# A Minibinder Against a FadR Family Regulator

A tryptophan projects from a helix of the target, one turn from a phenylalanine and with a glycine-rich tail nearby. The protein is a DNA-binding FadR family transcriptional regulator from Halolamina, and the binder is a 78-residue minibinder that faces it with a β-sheet.

Target sequence: MSPAKRQSRRRRSSEIEATIFEACWRLYQRDETDLLEGGVASARIANELGITRDRARSALQRLGSQGVVVSVQGAAPEDYRARRSFVPAPFADGTGGEQP

Starting binder: GGGELYYIRETEDYTYNAIAIALDPEDESLYYVIVYRRSKATGRMEFVSMVVMPAEDLTSIEVEGRRYPLIRLPRAAQ

Folding the sequences together gives this model.
């Protein structure tokens, strides 16, 4: 497979990741996280996009491992329990490198 | 943390930037490139696009149907 064809396939396969990232960005910026603190939960993104919670969680965890989003602890309003949540990288530390 | 910051263009209402983050920090051949704009009136950052680009292509980018140079910014300018 040529480098150009492989790169084109990777660009196409990233479309769902881009859609999930955009939803994370919009929800975070609008403070529509459904959490008392932290970022956006994968379940909220799943509801926004009409996809399964597992699909949203898997994409966000992959984006988190790559540093595109930062995983942070949030708190659910209904029971105050810790919930994993996500912040788009441009909001997390402003590229200043202070902390995740 | 973070990635490489770029300037793209400026309009009356917005500054457009990109941040490029390697897909694999041990193999910097491919990058997520996140294009966003900051409102001059409110300071809010608005999402524009996210694409995967090879490292050799990080000299320019297509935004909203037009191609612009990507100008690398130092971290202190952020």
């Amino acid at each position: 497979m040529s480098p150009a064809k492989r790169q084109s396939r990777r660009r196409r396969s990233s479309e769902i990741e881009a859609t999930i990232f955009e939803a994370c960005w919009r929800l975070y910026q609008r403070d529509e996280t459904d959490l008392l603190e932290g970022g956006v939960a994968s379940a909220r993104i799943a509801n926004e996009l009409g996809i399964t919670r597992d699909r949203a969680r898997s994409a966000l965890q992959r984006l988190g491992s790559q540093g595109v989003v930062v995983s942070v602890q949030g708190a659910a309003p209904e029971d105050y329990r810790a919930r994993r949540s996500f912040v788009p990288a441009p909001f997390a530390d402003g590229t200043g490198g202070e902390q995740p | 943390g973070g990635g490489e910051l770029y300037y793209i263009r400026e309009t009356e209402d917005y500054t457009y930037n990109a941040i490029a983050i390697a897909l694999d920090p041990e193999d910097e051949s491919l990058y997520y490139v996140i294009v966003y704009r900051r409102s001059k009136a409110t300071g809010r950052m608005e999402f524009v696009s996210m694409v995967v680009m090879p490292a050799e292509d990080l000299t320019s980018i297509e935004v909203e149907g037009r191609r612009y140079p990507l100008i690398r910014l130092p971290r202190a300018a952020q």

All structures and binding outcomes here are computed from modelled interfaces, not measured. Each design is compared with the parent sequence, the best one so far, and its swaps are dropped unless stated otherwise. Swaps always refer to binder residues.

## Tyr32→Leu/Asp57→His

Tyr32→Leu/Asp57→His seems to diminish predicted affinity sharply. In the parent, Tyr32 on the third strand hydrogen-bonds to the target's Glu17 and Gln66 and rests against its Leu63 and Val68. Leucine has neither ring nor hydroxyl, and the variant finds no reliable binding position. Loop residue Asp57 had no lasting contact, so losing the tyrosine is the likelier cause.

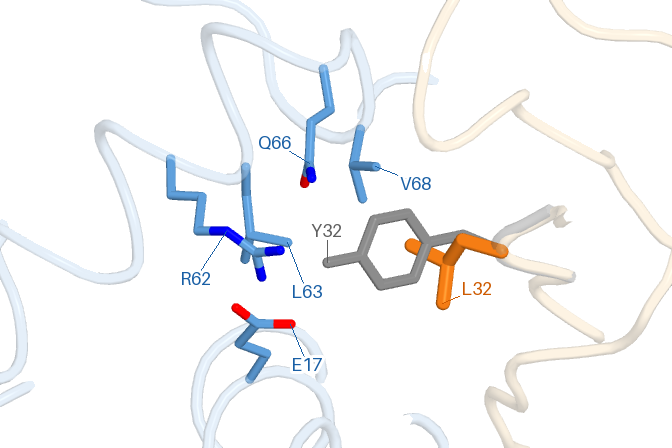
Tyr32→Leu laid onto the parent's pose near target Glu17, Leu63, Gln66 and Val68, with the old side chain gray, the new one orange and target residues blue. Each close-up shows one of several predicted models, with close polar atoms joined by dashes; some don't hold up in repeat predictions, and the text doesn't count them.

## Ala22→Gln/Gln78→Lys

After Ala22→Gln/Gln78→Lys, the binder is predicted to bind as before. Second-strand position 22 only grazes the target's Gln66 with either side chain, and the terminal residue stays clear of the interface.

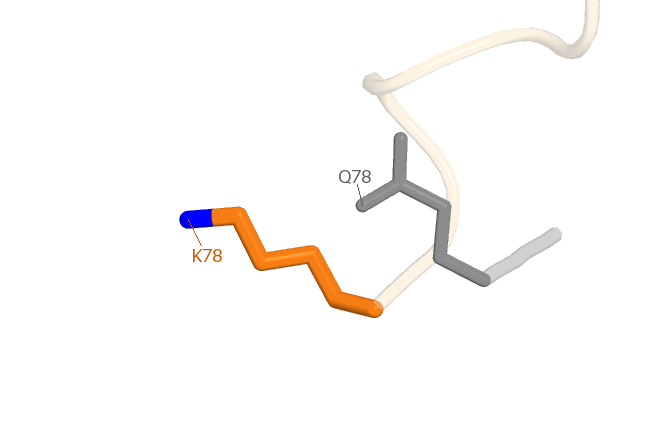
Gln78→Lys, with the parent laid onto the new pose and no target residue close enough to draw.

## Ile21→Pro/Arg75→Ala

The next change is Ile21→Pro/Arg75→Ala, and the computed outcome is a decline. Ile21, on the second strand, covers the target's Gly67 and Val68, whereas proline meets Gln66 instead. Proline also lacks the backbone NH used in strand pairing. New contacts from binder Ile19 and Ile34 apparently do not compensate, and loop position 75 engages nothing either way.

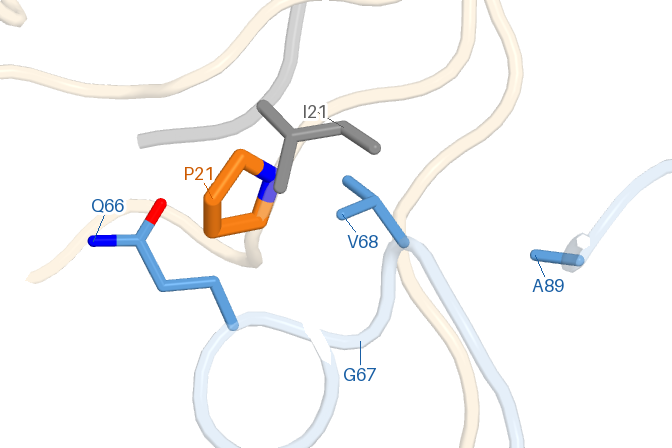
Ile21→Pro beside target Gln66, Gly67, Val68 and Ala89.

## Ile21→Thr/Arg75→Tyr

Introduced into the parent, Ile21→Thr/Arg75→Tyr greatly impairs modelled binding. Threonine hydrogen-bonds to the backbone of the target's Gln66 but leaves Gly67 and Val68, and the binder shifts. Position 75 again makes no lasting contact, suggesting that a polar bond is a poor substitute for nonpolar cover here.

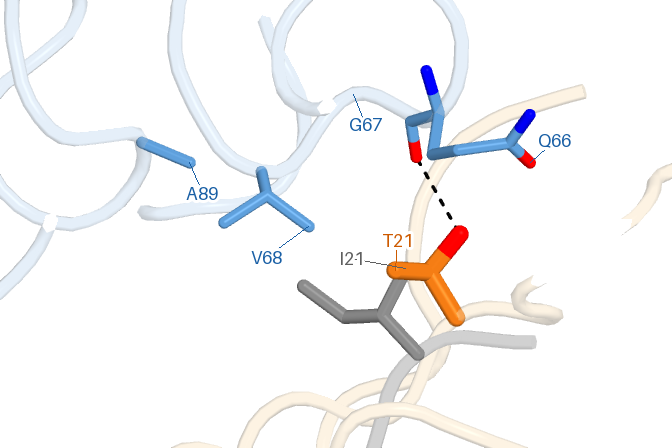
Ile21→Thr beside target Gln66, Gly67, Val68 and Ala89.

## Tyr36→Asn/Met53→Glu

Tyr36→Asn/Met53→Glu appears strongly unfavorable to predicted binding. Third-strand Tyr36 lies against the target's Trp25; asparagine still reaches it but offers the indole far less surface. On the fourth strand, Glu53 brushes the target's Gln7 and Arg11, which methionine did not engage. The binder moves, and either swap could be responsible.

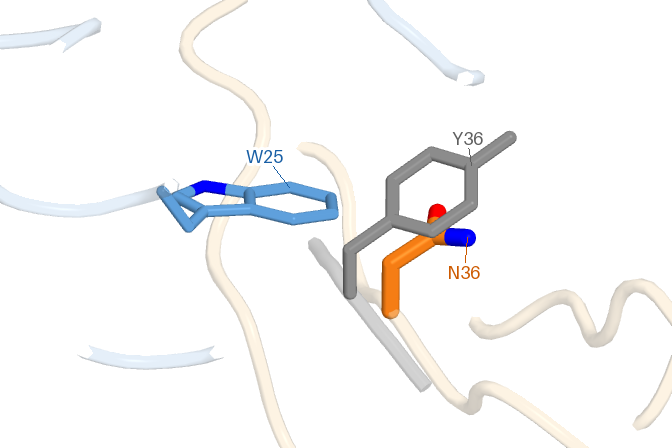
Tyr36→Asn next to target Trp25.

## Leu23→Phe/Glu46→Lys

Leu23→Phe/Glu46→Lys seems to leave computed affinity intact. Loop residue 23 goes from skimming the target's Gln66 to forming a backbone hydrogen bond with it, without evident benefit. Fourth-strand position 46 stays marginal beside the target's Trp25, which may explain why reversing its charge is tolerated.

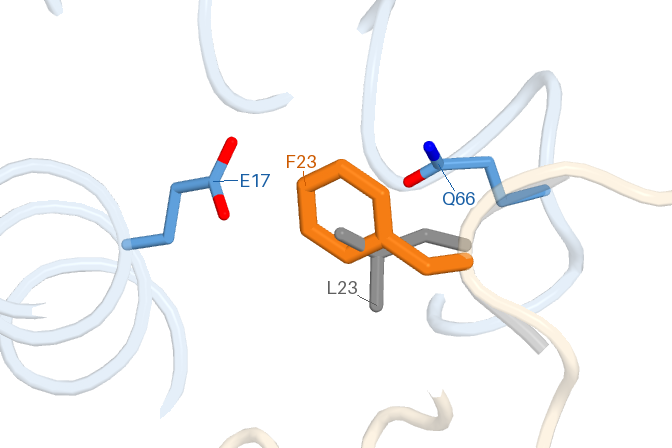
Leu23→Phe near target Glu17 and Gln66.

## Ile34→Trp/Pro54→Thr

After Ile34→Trp/Pro54→Thr, the binder is expected to bind far more loosely. Third-strand Ile34 fits against the target's Phe21, while Pro54 only brushes its Arg11. The variant has no dependable pose, plausibly because an indole overfills the space between sheet and helix.

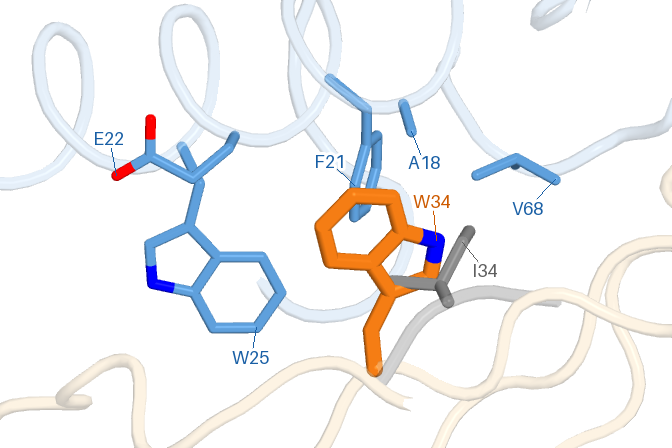
Ile34→Trp among target Ala18, Phe21, Glu22, Trp25 and Val68.

## Phe47→Val/Met50→Trp

With Phe47→Val/Met50→Trp, the predicted outcome is a steep decline. On the fourth strand, Phe47 spans the target's Phe21, Glu22 and Trp25, and Met50 covers its Ala18 and Phe21. No convincing complex remains. Valine may leave a gap and tryptophan may crowd the helix, but the effects cannot be separated.

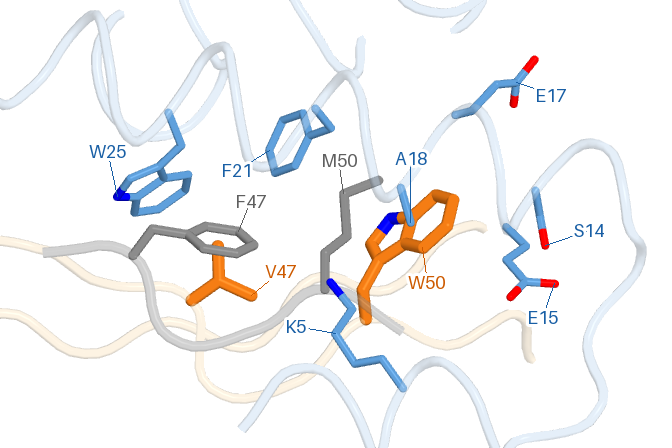
Phe47→Val and Met50→Trp along the target helix bearing Ser14, Ala18, Phe21 and Trp25.

## Ile21→Val/Asp57→Glu

In the parent, Ile21→Val/Asp57→Glu impairs predicted binding. Valine keeps the target's Val68 and meets Gln66 but loses Gly67, while position 57 remains unengaged. A new salt bridge from binder Asp24 to target Arg10 does not rescue the design. Even a slightly shorter side chain seems costly at position 21.

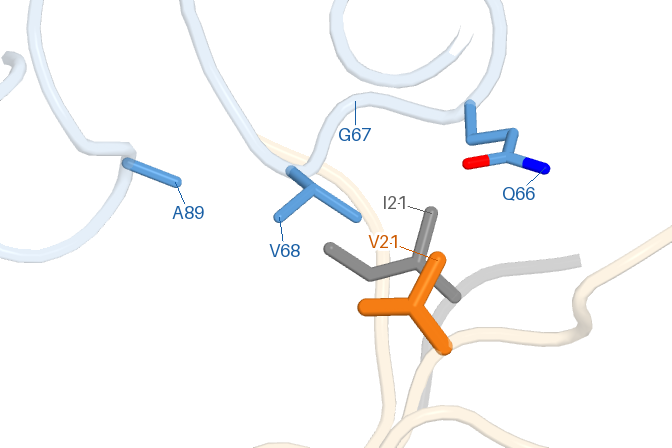
Ile21→Val beside target Gln66, Gly67, Val68 and Ala89.

## Ile34→Tyr/Arg44→Gln

Ile34→Tyr/Arg44→Gln looks highly unfavorable to modelled binding. The parent's Ile34 touches the target's Phe21, and its fourth-strand Arg44 leans on Gln29; the variant cannot be placed with confidence. A second large ring faring badly at position 34 suggests limited room, although losing the arginine may contribute.

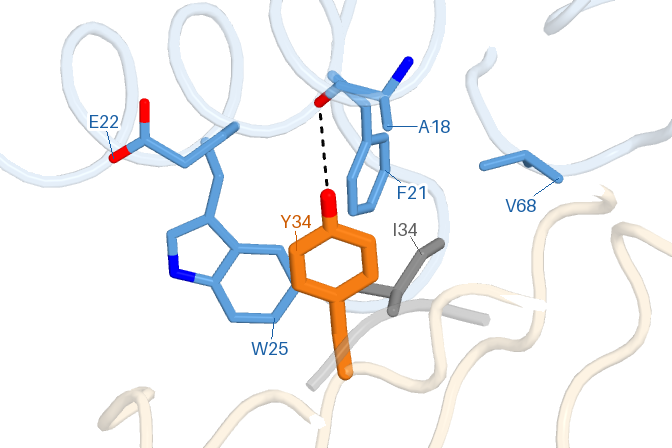
Ile34→Tyr among target Ala18, Phe21, Glu22, Trp25 and Val68.

## Tyr32→Phe/Glu46→Arg

Tyr32→Phe/Glu46→Arg seems to diminish predicted affinity. Phenylalanine preserves the packing against the target's Leu63, Gln66 and Val68, but without a hydroxyl it cannot hydrogen-bond to Glu17 or Gln66. Position 46 stays peripheral, though binder Arg44 loses target Gln29. Both ring and polar group probably matter at position 32.

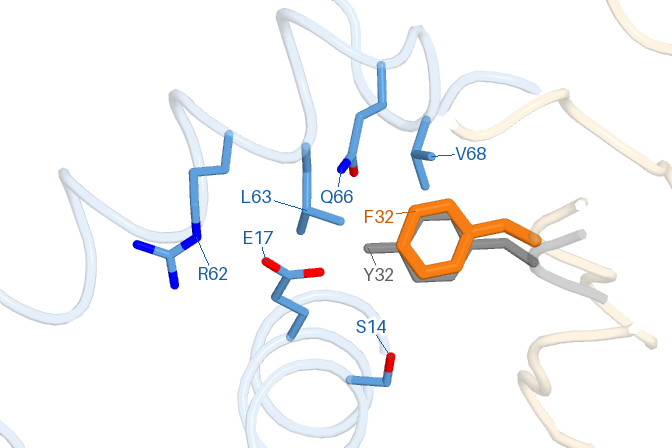
Tyr32→Phe near target Glu17, Leu63, Gln66 and Val68.

## Tyr36→Asn/Phe47→Leu

After Tyr36→Asn/Phe47→Leu, the binder is predicted to bind much more loosely. Asn36 still meets the target's Trp25, and Leu47 still meets its Phe21, Glu22 and Trp25, so contacts alone do not explain the loss. Smaller side chains may cover this aromatic patch less fully.

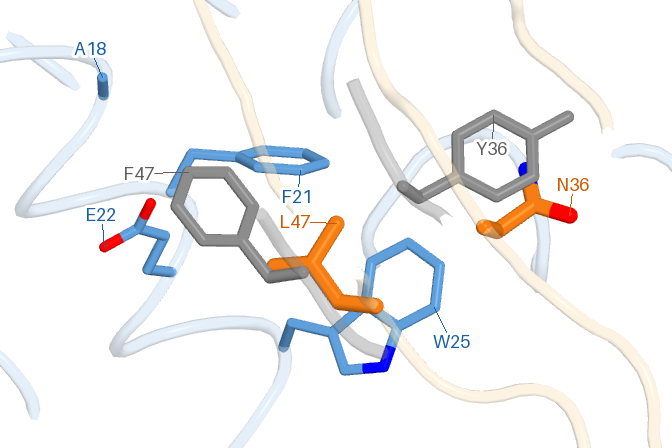
Tyr36→Asn and Phe47→Leu facing target Ala18, Phe21, Glu22 and Trp25.

## Thr15→Val/Val48→Leu

The binder next receives Thr15→Val/Val48→Leu, and the computed outcome is an improvement. Neither position, on the second and fourth strands respectively, holds a target contact before or after. Binder Met50 gains target Glu17, but that also happened in designs that did not improve, so the cause is unclear. Both swaps enter the parent sequence.

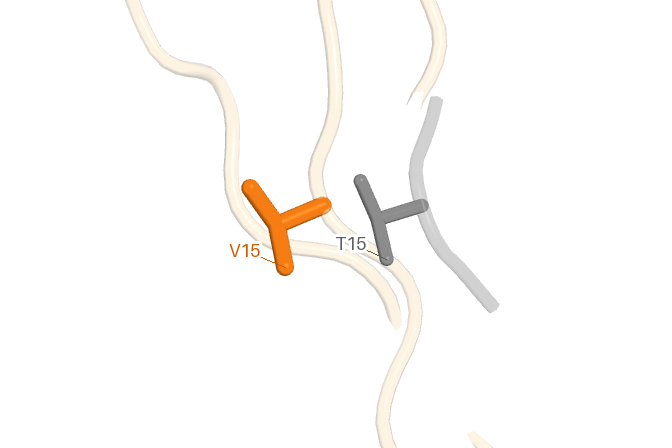
Thr15→Val, with no target residue close enough to draw.

## Ile19→Gln/Ile21→Phe

Introduced into the new parent, Ile19→Gln/Ile21→Phe improves predicted binding. On the second strand, Ile19 only grazed the target's Pro90, whereas glutamine hydrogen-bonds to its Thr95. Binder Ile21 touched just Val68 in this parent; phenylalanine spreads over the target's Gly67, Val68 and Ala89, consistent with a preference for nonpolar bulk.

The binder shifts, its Leu23 and Tyr32 releasing target Gln66 while its Leu5 and Tyr7 pick up the target's tail from Glu98 to Pro100. Neither swap can be credited alone, and both are carried forward.

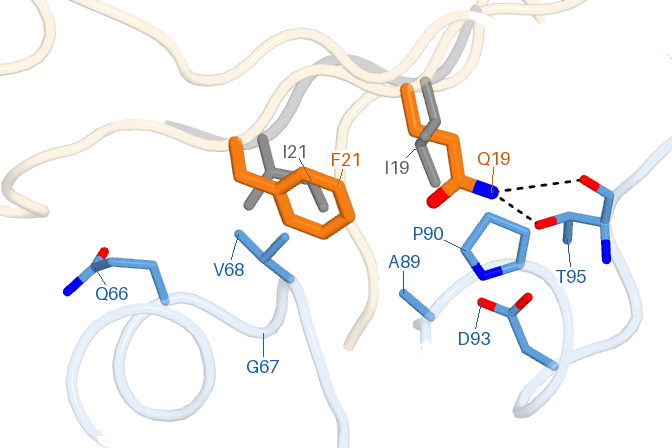
Ile19→Gln and Ile21→Phe near target Gly67, Val68, Ala89, Pro90 and Thr95.

## Glu10→Gln/Glu28→Arg

Glu10→Gln/Glu28→Arg appears inconsequential for modelled binding. First-strand position 10 hydrogen-bonds to the target's Gln99 as either acid or amide, so its charge seems dispensable. Loop position 28 stays out of contact.

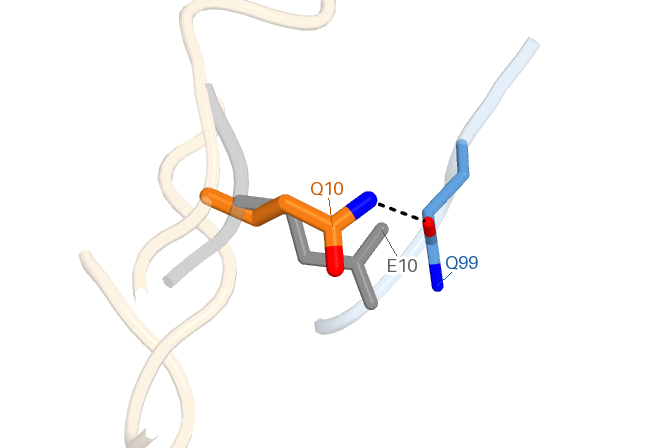
Glu10→Gln beside target Gln99.

## Pro25→Tyr/Tyr32→His

Pro25→Tyr/Tyr32→His seems to leave predicted affinity intact. Histidine keeps the target's Leu63 and Val68 and hydrogen-bonds to Gln66 instead of Glu17. Loop residue 25 loses Gln66, and binder Leu5 and Tyr7 release the tail. Unlike leucine or phenylalanine, histidine combines a ring with hydrogen bonding, which may explain the tolerance, though the parent differs.

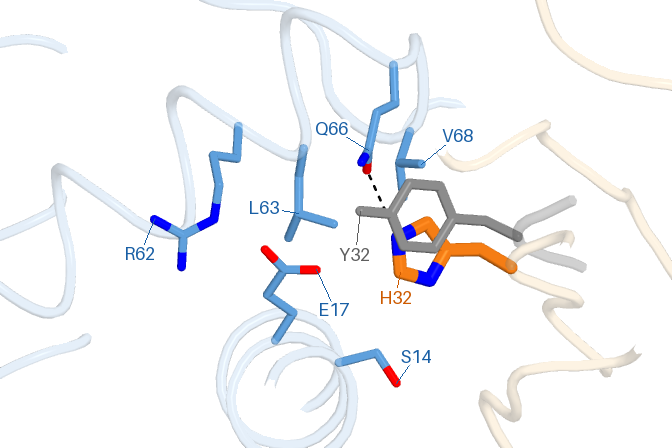
Tyr32→His near target Glu17, Leu63, Gln66 and Val68.

## Tyr36→Ile/Val52→Gln

After Tyr36→Ile/Val52→Gln, the binder is expected to bind more loosely. In this parent, Tyr36 touches the target's Trp25, Pro90, Thr95 and Gly96 and hydrogen-bonds to the Thr95 backbone. Isoleucine retains only Trp25 and Pro90, the binder shifts, and its Leu5 and Tyr7 lose the tail. Fourth-strand position 52 keeps target Ser14, so the tyrosine's lost reach is the likelier cause.

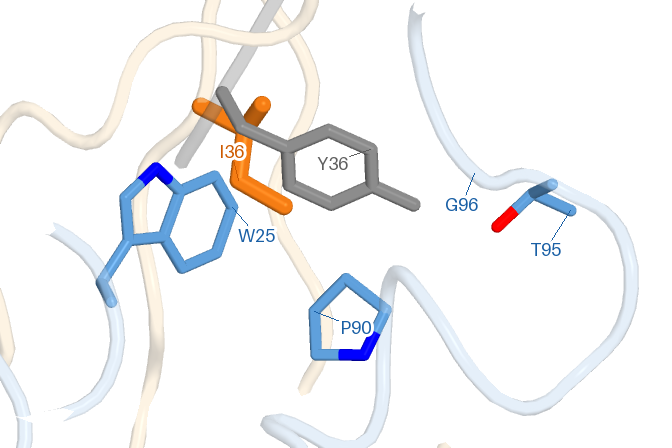
Tyr36→Ile near target Trp25, Pro90, Thr95 and Gly96.

## What the target asks of a binder

The best design carries Thr15→Val/Ile19→Gln/Ile21→Phe/Val48→Leu. Its interface is modelled with confidence, and it is predicted to bind far better than the starting binder.

Final sequence: GGGELYYIRETEDYVYNAQAFALDPEDESLYYVIVYRRSKATGRMEFLSMVVMPAEDLTSIEVEGRRYPLIRLPRAAQ

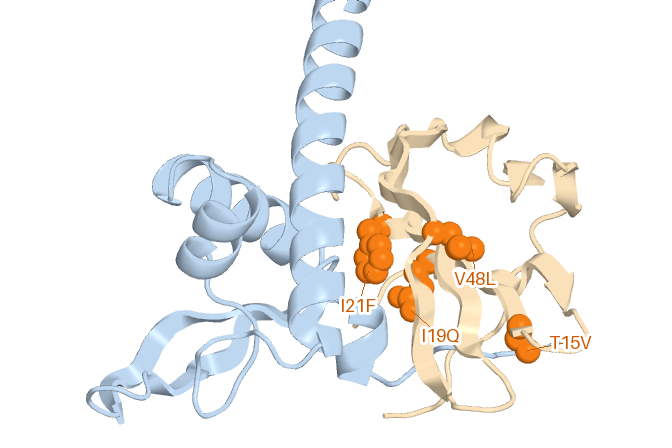
The final complex, with the target pale blue, the binder pale orange and side chains that differ from the start shown as orange spheres.

The predictions favor close nonpolar cover of the target's Phe21 and Trp25, supplied by binder Ile34, Tyr36, Met45, Phe47 and Met50. They favor a compact aliphatic residue at binder position 34, aromatic rings at 36 and 47, and a hydrogen-bonding ring at 32, where target Glu17 and Gln66 border a nonpolar patch.

At binder position 21, a large nonpolar side chain suits the target's Gly67, Val68 and Ala89. The target's tail is met by polar groups from binder Glu10, Asn17, Gln19, Tyr36 and Arg38, with packing from Leu5, Tyr7, Val15 and Leu73, and binder Arg75 pairs with target Asp93. Several of these positions remain untested.

Within the limits of paired swaps, the predictions argue against large rings at binder position 34, small or polar residues at 21, purely nonpolar ones at 32, and shrinking 36 or 47.